Nanobody design against an HTH LysR-type domain

The surface this nanobody covers is a stretch of helix and the loops that follow it, on an HTH LysR-type domain-containing protein from Pseudomonadota. The helix offers charged and polar side chains, while the loops mix charges with a hydrophobic patch. Every structure described here, and every gain, loss or tie, is a computational estimate rather than a measurement.

Target sequence: MELRHLRYFQVLGETLNFTRAAERLHIAQPPLSRQIQQLEDELGVLLLERGRPLRLTAAGRFFYEHSNRVLEQLGKVCDNTRRIGLGHKTWLGIGFAPRPCTACCRN

Starting nanobody: QVQLVESGGGLVQAGGSLRLSCAASGFTFSSKNMYWYRQAPGKEREWVAAIAANGRSTEYADSVKGRFTISRDNAKNTVYLQMNSLKPEDTAVYYCYVDAHGDYWGQGTQVTVSA

Structure prediction before any mutation:
Amino acid sequence: MELRHLRYFQVLGETLNFTRAAERLHIAQPPLSRQIQQLEDELGVLLLERGRPLRLTAAGRFFYEHSNRVLEQLGKVCDNTRRIGLGHKTWLGIGFAPRPCTACCRN
Amino acid sequence: QVQLVESGGGLVQAGGSLRLSCAASGFTFSSKNMYWYRQAPGKEREWVAAIAANGRSTEYADSVKGRFTISRDNAKNTVYLQMNSLKPEDTAVYYCYVDAHGDYWGQGTQVTVSA
């Protein structure tokens, strides 16, 4: 399971539309669809009802909610790591800036 | 070389039943979710049903819920679509689909439901 799978599924869960999700992610729609199907294959369950409109299954809603929390926490870890590495001059005892780390979520 | 071959289509009266089969080869069938789609004349291809690799999770389009049943036999590398209580609106070419490092479609099988 790749972090890319979680990011792609997050955007798809927000848009419920493959074309809009692909545009938001700045990729073509076929690669997005393949990554979502790979995620489903790896989990051994269906995450989507692929009708019109596109909907999440119960498993899809569960994965959407919980995977979003994983991505959020990773963003906090990356932000804190950067502050520690750059803050050796400032002794930051507080103030984790709440900003997602997109570089750590790449791949 | 991935191949999907559908069979079992035909002409049937409304209220009747058909069972479609899709024989698969060229990939590890038991590790892949399998799908049925259909395309009526002048319409876009639409999703009908899906089944997880382990056969324990299935999903259906609203228009076929309660009438169609997807199943699979991993020993025979075959996915099935049992279609009951058929309606003229079910008339279409039915396609088997898999993503096996690329999109693969069968040639399709015609289902025609007469009033």
């Amino acid at each position: 399971m790749e972090l890319r799978h979680l990011r792609y599924f997050q955007v798809l869960g927000e848009t419920l539309n493959f074309t809009r999700a692909a545009e938001r992610l700045h990729i073509a729609q076929p690669p997005l669809s393949r990554q979502i199907q790979q995620l489903e294959d790896e989990l051994g369950v269906l995450l989507l009802e692929r009708g019109r409109p596109l909907r999440l299954t119960a498993a899809g809603r569960f994965f959407y909610e919980h995977s979003n929390r994983v991505l959020e926490q990773l963003g906090k870890v990356c932000d804190n790591t950067r502050r520690i590495g750059l803050g050796h001059k400032t002794w930051l005892g507080i103030g984790f800036a709440p900003r997602p780390c997109t570089a750590c979520c790449r791949n | 070389q991935v191949q999907l071959v559908e069979s079992g289509g035909g002409l049937v009266q409304a209220g009747g039943s058909l069972r479609l089969s899709c024989a698969a080869s060229g990939f590890t069938f038991s590790s892949k979710n399998m799908y049925w789609y259909r395309q009526a004349p002048g319409k876009e291809r639409e999703w009908v049903a899906a089944i997880a690799a382990n056969g324990r999770s299935t999903e259906y389009a609203d228009s076929v819920k309660g009438r169609f049943t997807i199943s699979r036999d991993n020993a025979k590398n075959t996915v099935y679509l049992q279609m009951n209580s058929l309606k003229p609106e079910d008339t279409a070419v039915y396609y088997c689909y898999v993503d096996a490092h690329g999109d693969y479609w069968g040639q399709g099988t015609q289902v025609t439901v007469s009033a």

Numbering is sequential along each chain, with no antibody scheme applied. In the starting model, the binder's CDR1 and CDR3 meet the target helix at R34, Q37, E40 and D41, while CDR2 and the framework cover the target loops around L46, E49, R50, R52 and R55. Each round mutates the template, meaning the best design so far.

Round 1. S57->D, in CDR2, scores far below the template. The binder's serine only grazes target L46, and the aspartate variant has no reliable docked model. A charge may be costly beside this hydrophobic side chain, though so slight a contact cannot establish the cause.

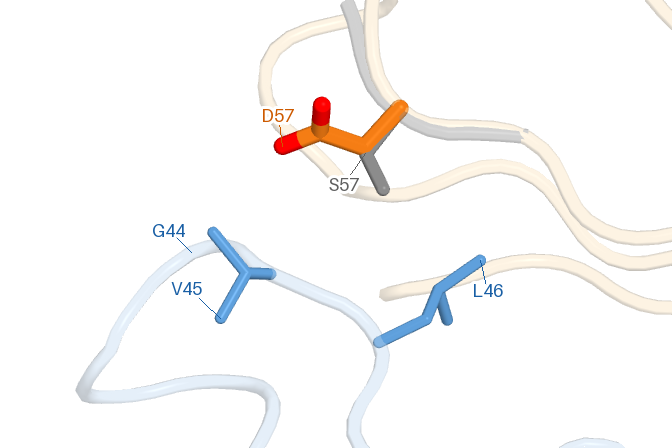
S57->D overlaid on the template pose near target G44, V45 and L46, with the old side chain gray, the new one orange and target residues blue. Dashes in these pictures mark polar contacts in a single prediction; some don't hold up in repeat predictions, and the text doesn't count them.

Round 2. Y35->A + G102->L is predicted to destabilize the complex severely. In CDR1, Y35 hydrogen-bonds to target E40 and rests against target R50; in CDR3, G102 just brushes target R34. The variant cannot be placed with confidence. Losing the ring is a plausible cause, but so is putting bulk where a glycine was.

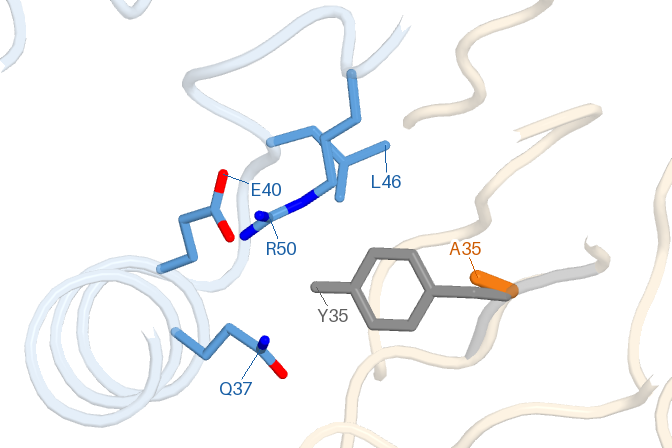
Y35->A overlaid on the template pose, with target Q37, E40, L46 and R50.

Round 3. I51->Y ranks much lower than the template. This CDR2 isoleucine has only marginal contact with target L46, and no dependable pose emerges with tyrosine. The position usually points into a nanobody's core, so a large ring may distort the loop's support.

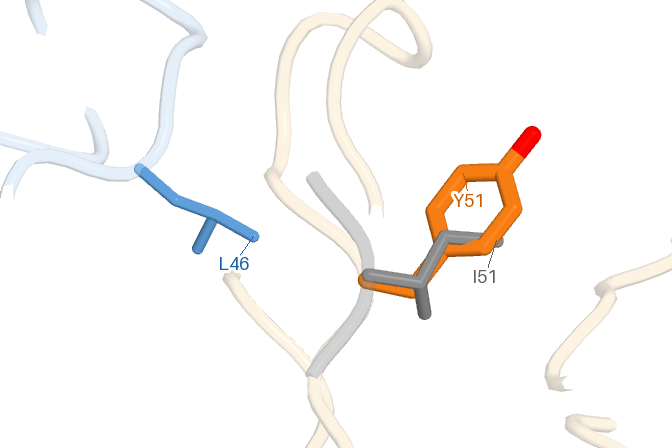
I51->Y overlaid on the template pose beside target L46.

Round 4. Y35->F + A53->G outperforms the template in silico and replaces it. The binder's F35 gives up the hydrogen bond to target E40, keeps its packing on target R50 and now also lies against target Q37. This suggests that the ring, which suits the flat faces of arginine and glutamine, matters more than the hydroxyl. CDR2 position 53 has no lasting target contact before or after, but glycine could change the loop's shape, so the credit stays with the pair.

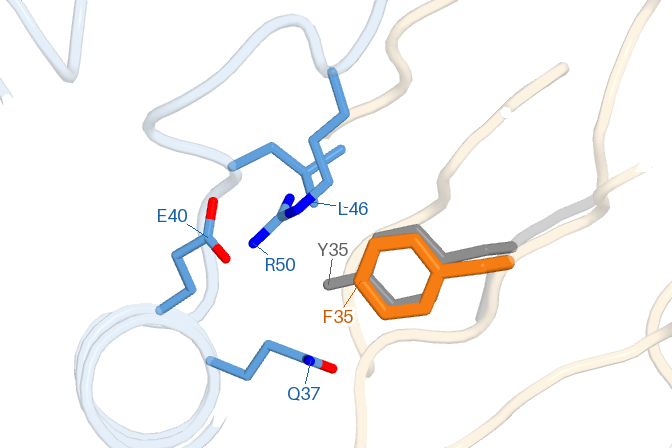
Y35->F with target Q37, E40, L46 and R50.

Round 5. E59->Y is expected to reduce affinity sharply. The CDR2 glutamate packs against target L46 and T57 while sitting close to the like charge of target E49. Tyrosine removes that apparent repulsion, yet the variant has no trustworthy pose. The ring may be too large for the space.

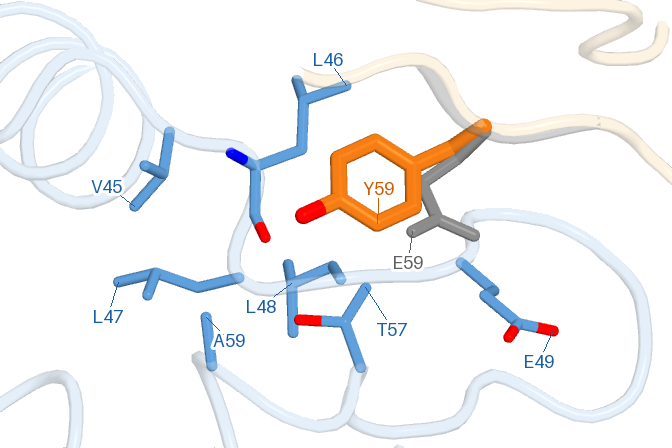
E59->Y overlaid on the template pose, with target L46, L48, E49 and T57.

Round 6. F35->W + N54->P underperforms badly in silico. The template's F35 lies on target Q37 and R50, and its CDR2 residue N54 hydrogen-bonds to the backbone of target G44. The variant's placement is uncertain. Tryptophan could crowd the site, or proline could remove the hydrogen bond and constrain the turn; the round does not separate them.

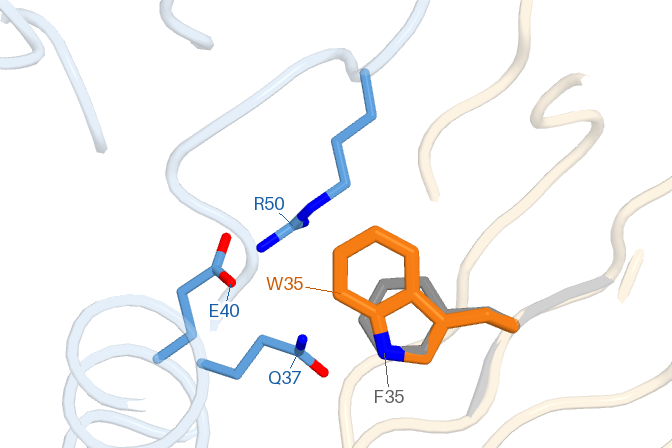
F35->W overlaid on the template pose, with target Q37, E40 and R50.

Round 7. S31->H + K32->H, both in CDR1, scores well below the template. The binder's S31 is at the fringe of target D41, and K32 forms a salt bridge with it. No convincing complex is modelled for the variant. Histidine is mostly uncharged at neutral pH and probably replaces lysine poorly, although either mutation could contribute.

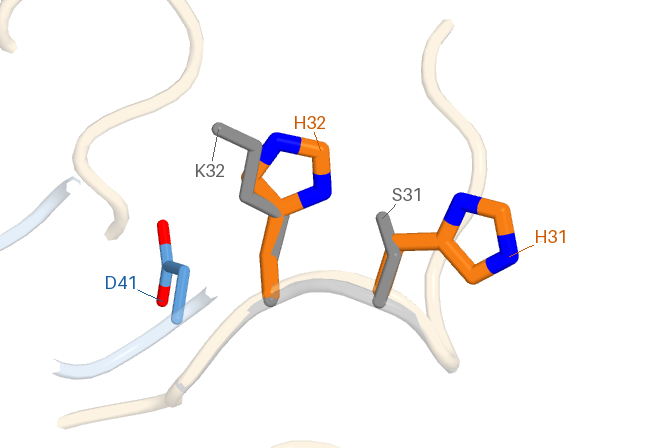
S31->H + K32->H overlaid on the template pose near target D41.

Round 8. Y97->N ranks about level with the template, which is kept. The CDR3 tyrosine both packs on and hydrogen-bonds to target Q37, whereas asparagine makes no steady contact. The salt bridges from binder K65 to target E49 and from binder D103 to target R34 also disappear. Binder H101, however, now packs on target F18 and Q29 and hydrogen-bonds to the latter, which may offset the losses.

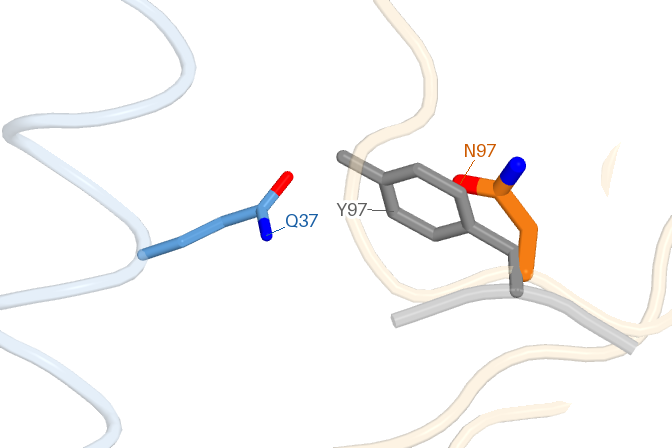
Y97->N beside target Q37.

Round 9. D103->E, in CDR3, leaves predicted affinity essentially unchanged, and the template stays. Aspartate forms a salt bridge with target R34, while the longer glutamate settles on no partner. That bridge seems to add little, as is common for solvent-exposed ion pairs.

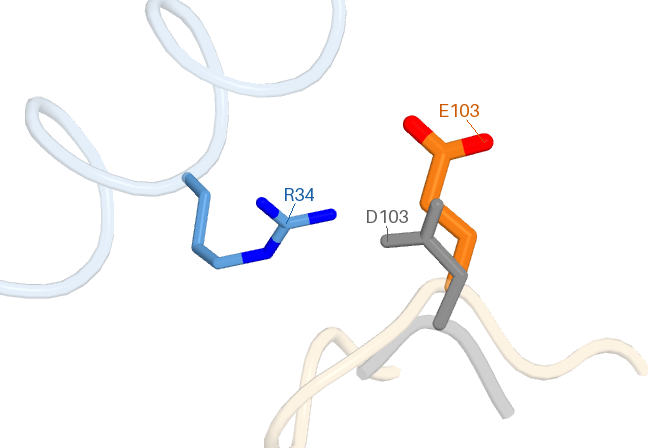
D103->E beside target R34.

Round 10. F35->A + G102->L ranks far lower than the template. Alanine loses the ring's packing on target Q37 and R50, while leucine reaches target P30. Binder D99 and D103 lose their contacts with target R34, and D99 ends up near the like charge of target D41. The new hydrophobic contact appears to be poor compensation. As in round 2, ring loss and the leucine come together, so neither can be blamed alone.

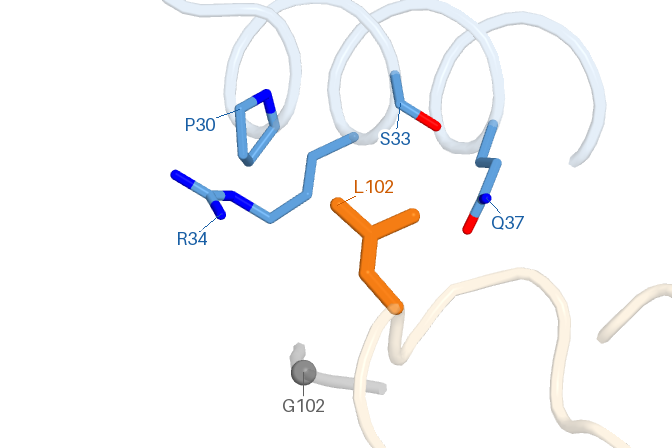
G102->L with the old binder overlaid on the new pose, showing target P30, S33, R34 and Q37.

Round 11. F35->N is predicted to destabilize the complex strongly. The phenyl ring that covers target Q37 and R50 gives way to a small amide, and the model finds no secure binding mode. This single mutation supports the inference that position 35 needs a broad packing surface, which alanine also lacks.

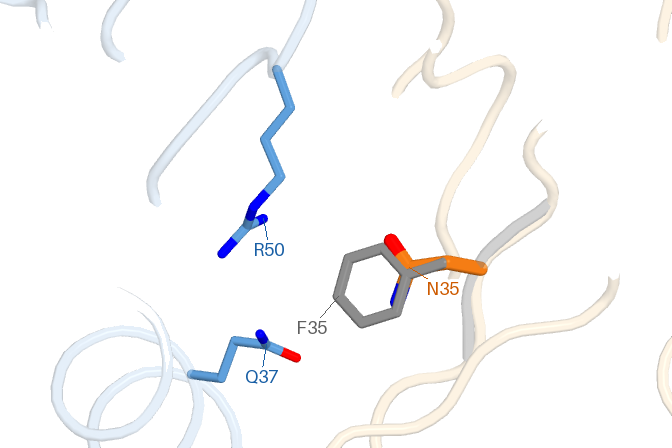
F35->N overlaid on the template pose, with target Q37 and R50.

Round 12. I51->F + A52->S falls far below the template's score. Both CDR2 residues touch the target only lightly, I51 at L46 and A52 along G44, V45 and L46, and the variant's pose is unreliable. The result echoes the ring introduced in round 3, but a hydroxyl beside the hydrophobic loop could also be responsible.

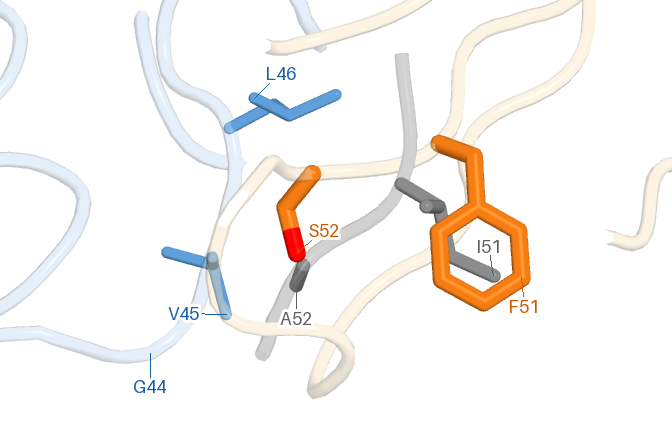
I51->F + A52->S with target G44, V45 and L46.

Round 13. K32->H alone is expected to reduce affinity greatly. The lysine's salt bridge with target D41 has no counterpart in the variant, which does not dock convincingly. This mutation is enough to produce a drop like that of round 7, and points to a need for a long, positively charged side chain here.

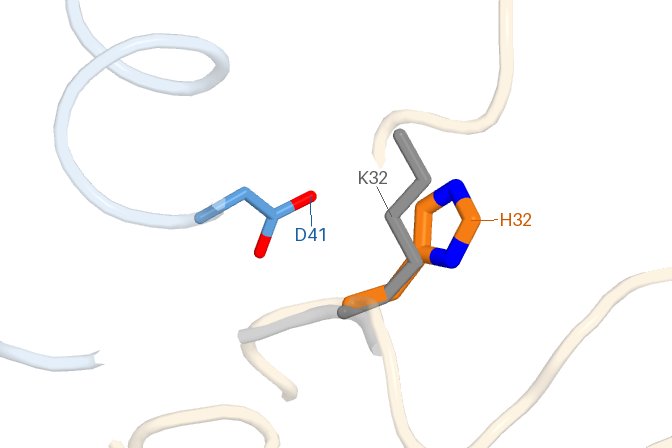
K32->H beside target D41.

Round 14. E59->R underperforms the template in silico by a wide margin. Arginine might in principle pair with target E49, but no credible pose replaces the glutamate's packing on target L46 and T57. Both arginine and tyrosine are larger and discard the negative charge, so either fit or charge could explain the two results.

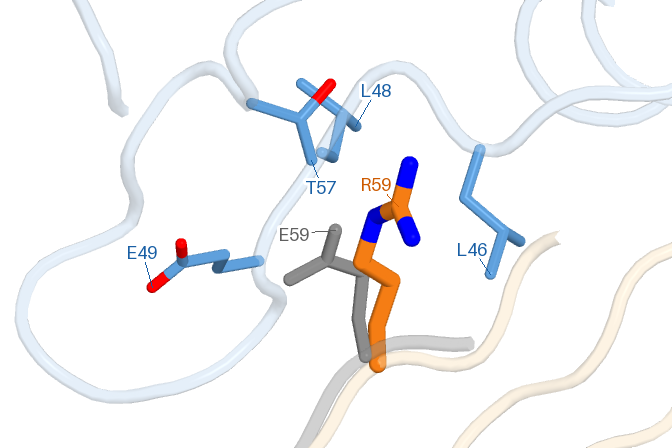
E59->R overlaid on the template pose, with target L46, L48, E49 and T57.

Round 15. D99->N, in CDR3, is expected to enhance affinity substantially, and the variant becomes the template. Asparagine keeps the aspartate's packing on target R34 and Q37 and adds a hydrogen bond to the R34 backbone. Binder D103 now packs on R34 as well. An amide of nearly the same shape can donate a hydrogen bond where a carboxylate cannot, and it may be cheaper to bury against a helix that also carries acidic residues.

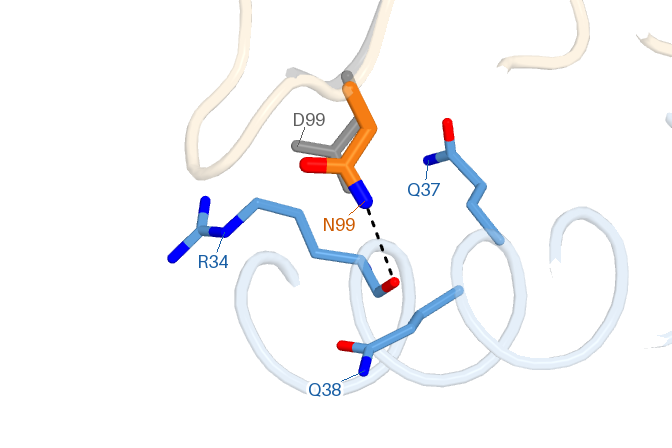
D99->N with target R34, Q37 and Q38.

Round 16. N33->G + N54->K scores far below the new template. In CDR1, N33 makes a backbone hydrogen bond with target D41 and packs on D41 and L46; binder N54 by now only skims target G44. The variant yields no dependable complex. Glycine removes packing and loosens the backbone, making it the likelier cause, but the lysine is not tested separately.

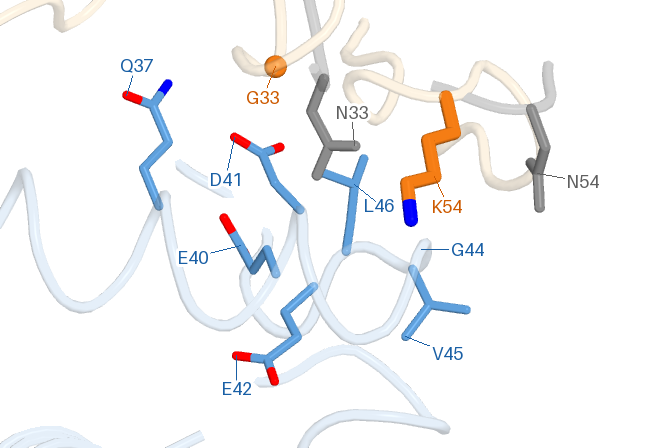
N33->G + N54->K with target D41, G44, V45 and L46.

Round 17. N99->S + D103->L ranks lower than the template. Serine still touches target Q37 but loses the packing and backbone hydrogen bond at target R34. Leucine packs on target P30 and R34 at the cost of the salt bridge. Binder S57 also loses its hydrogen bond to the target L46 backbone, and binder K65 its bridge to target E49. Serine's short reach is a reasonable suspect, though the loss belongs to the pair.

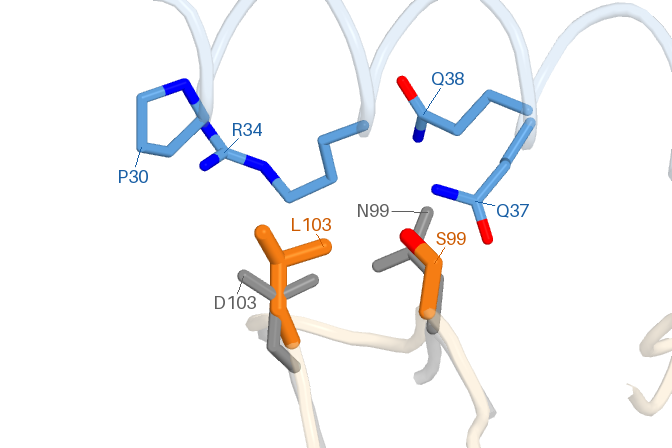
N99->S + D103->L with target P30, R34, Q37 and Q38.

Round 18. I51->V scores on a par with the template and is not carried forward. Valine, like isoleucine, makes only glancing contact with target L46. Set beside the aromatic variants, this suggests that the binder position accepts a compact branched side chain and mainly supports CDR2.

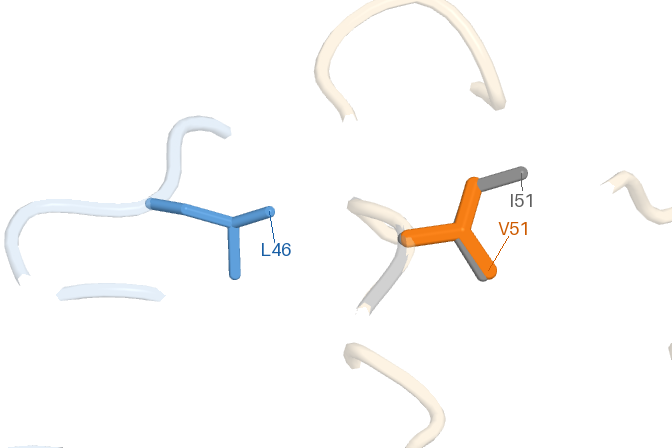
I51->V beside target L46.

The best design overall is the round 15 template, carrying Y35->F + A53->G + D99->N. It ranks far higher than the starting nanobody, and its interface is predicted with confidence.

Final nanobody: QVQLVESGGGLVQAGGSLRLSCAASGFTFSSKNMFWYRQAPGKEREWVAAIAGNGRSTEYADSVKGRFTISRDNAKNTVYLQMNSLKPEDTAVYYCYVNAHGDYWGQGTQVTVSA

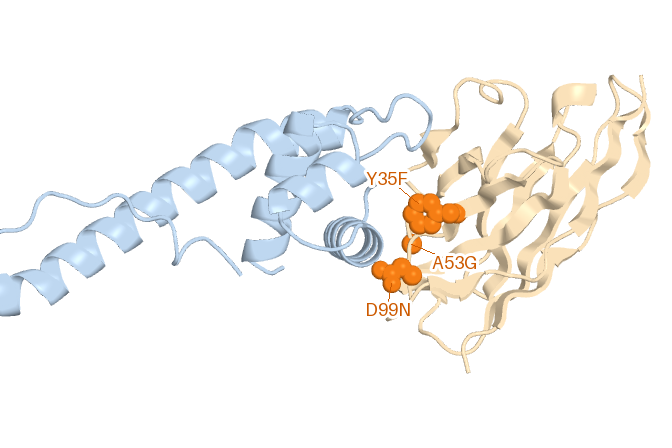
The final complex, with the target pale blue, the binder pale orange and side chains that differ from the start as orange spheres.

Along the target helix, the predictions favor a neutral amide at binder position 99 to reach the R34 backbone, a lysine at 32 to pair with D41, and a phenyl ring at 35 lying across Q37 and the loop residue R50. Binder N33, against target D41 and L46, looks worth keeping on weaker evidence. Binder positions 97 and 103 each tolerate a substitution that loses their direct contacts.

Over the target loops, the predictions favor keeping CDR2 compact around L46, with serine at binder 57, glutamate at 59 and isoleucine or valine at 51. The framework contributes W47 against target E49, R50 and G51, and salt bridges from binder E44, D62 and K65 to target R52, R55 and E49 respectively; none of these binder residues is mutated here. The models argue against small side chains at binder 35, histidine at 32, aromatics at 51, aspartate at 57, and tyrosine or arginine at 59, even where such a change seems to relieve a charge clash.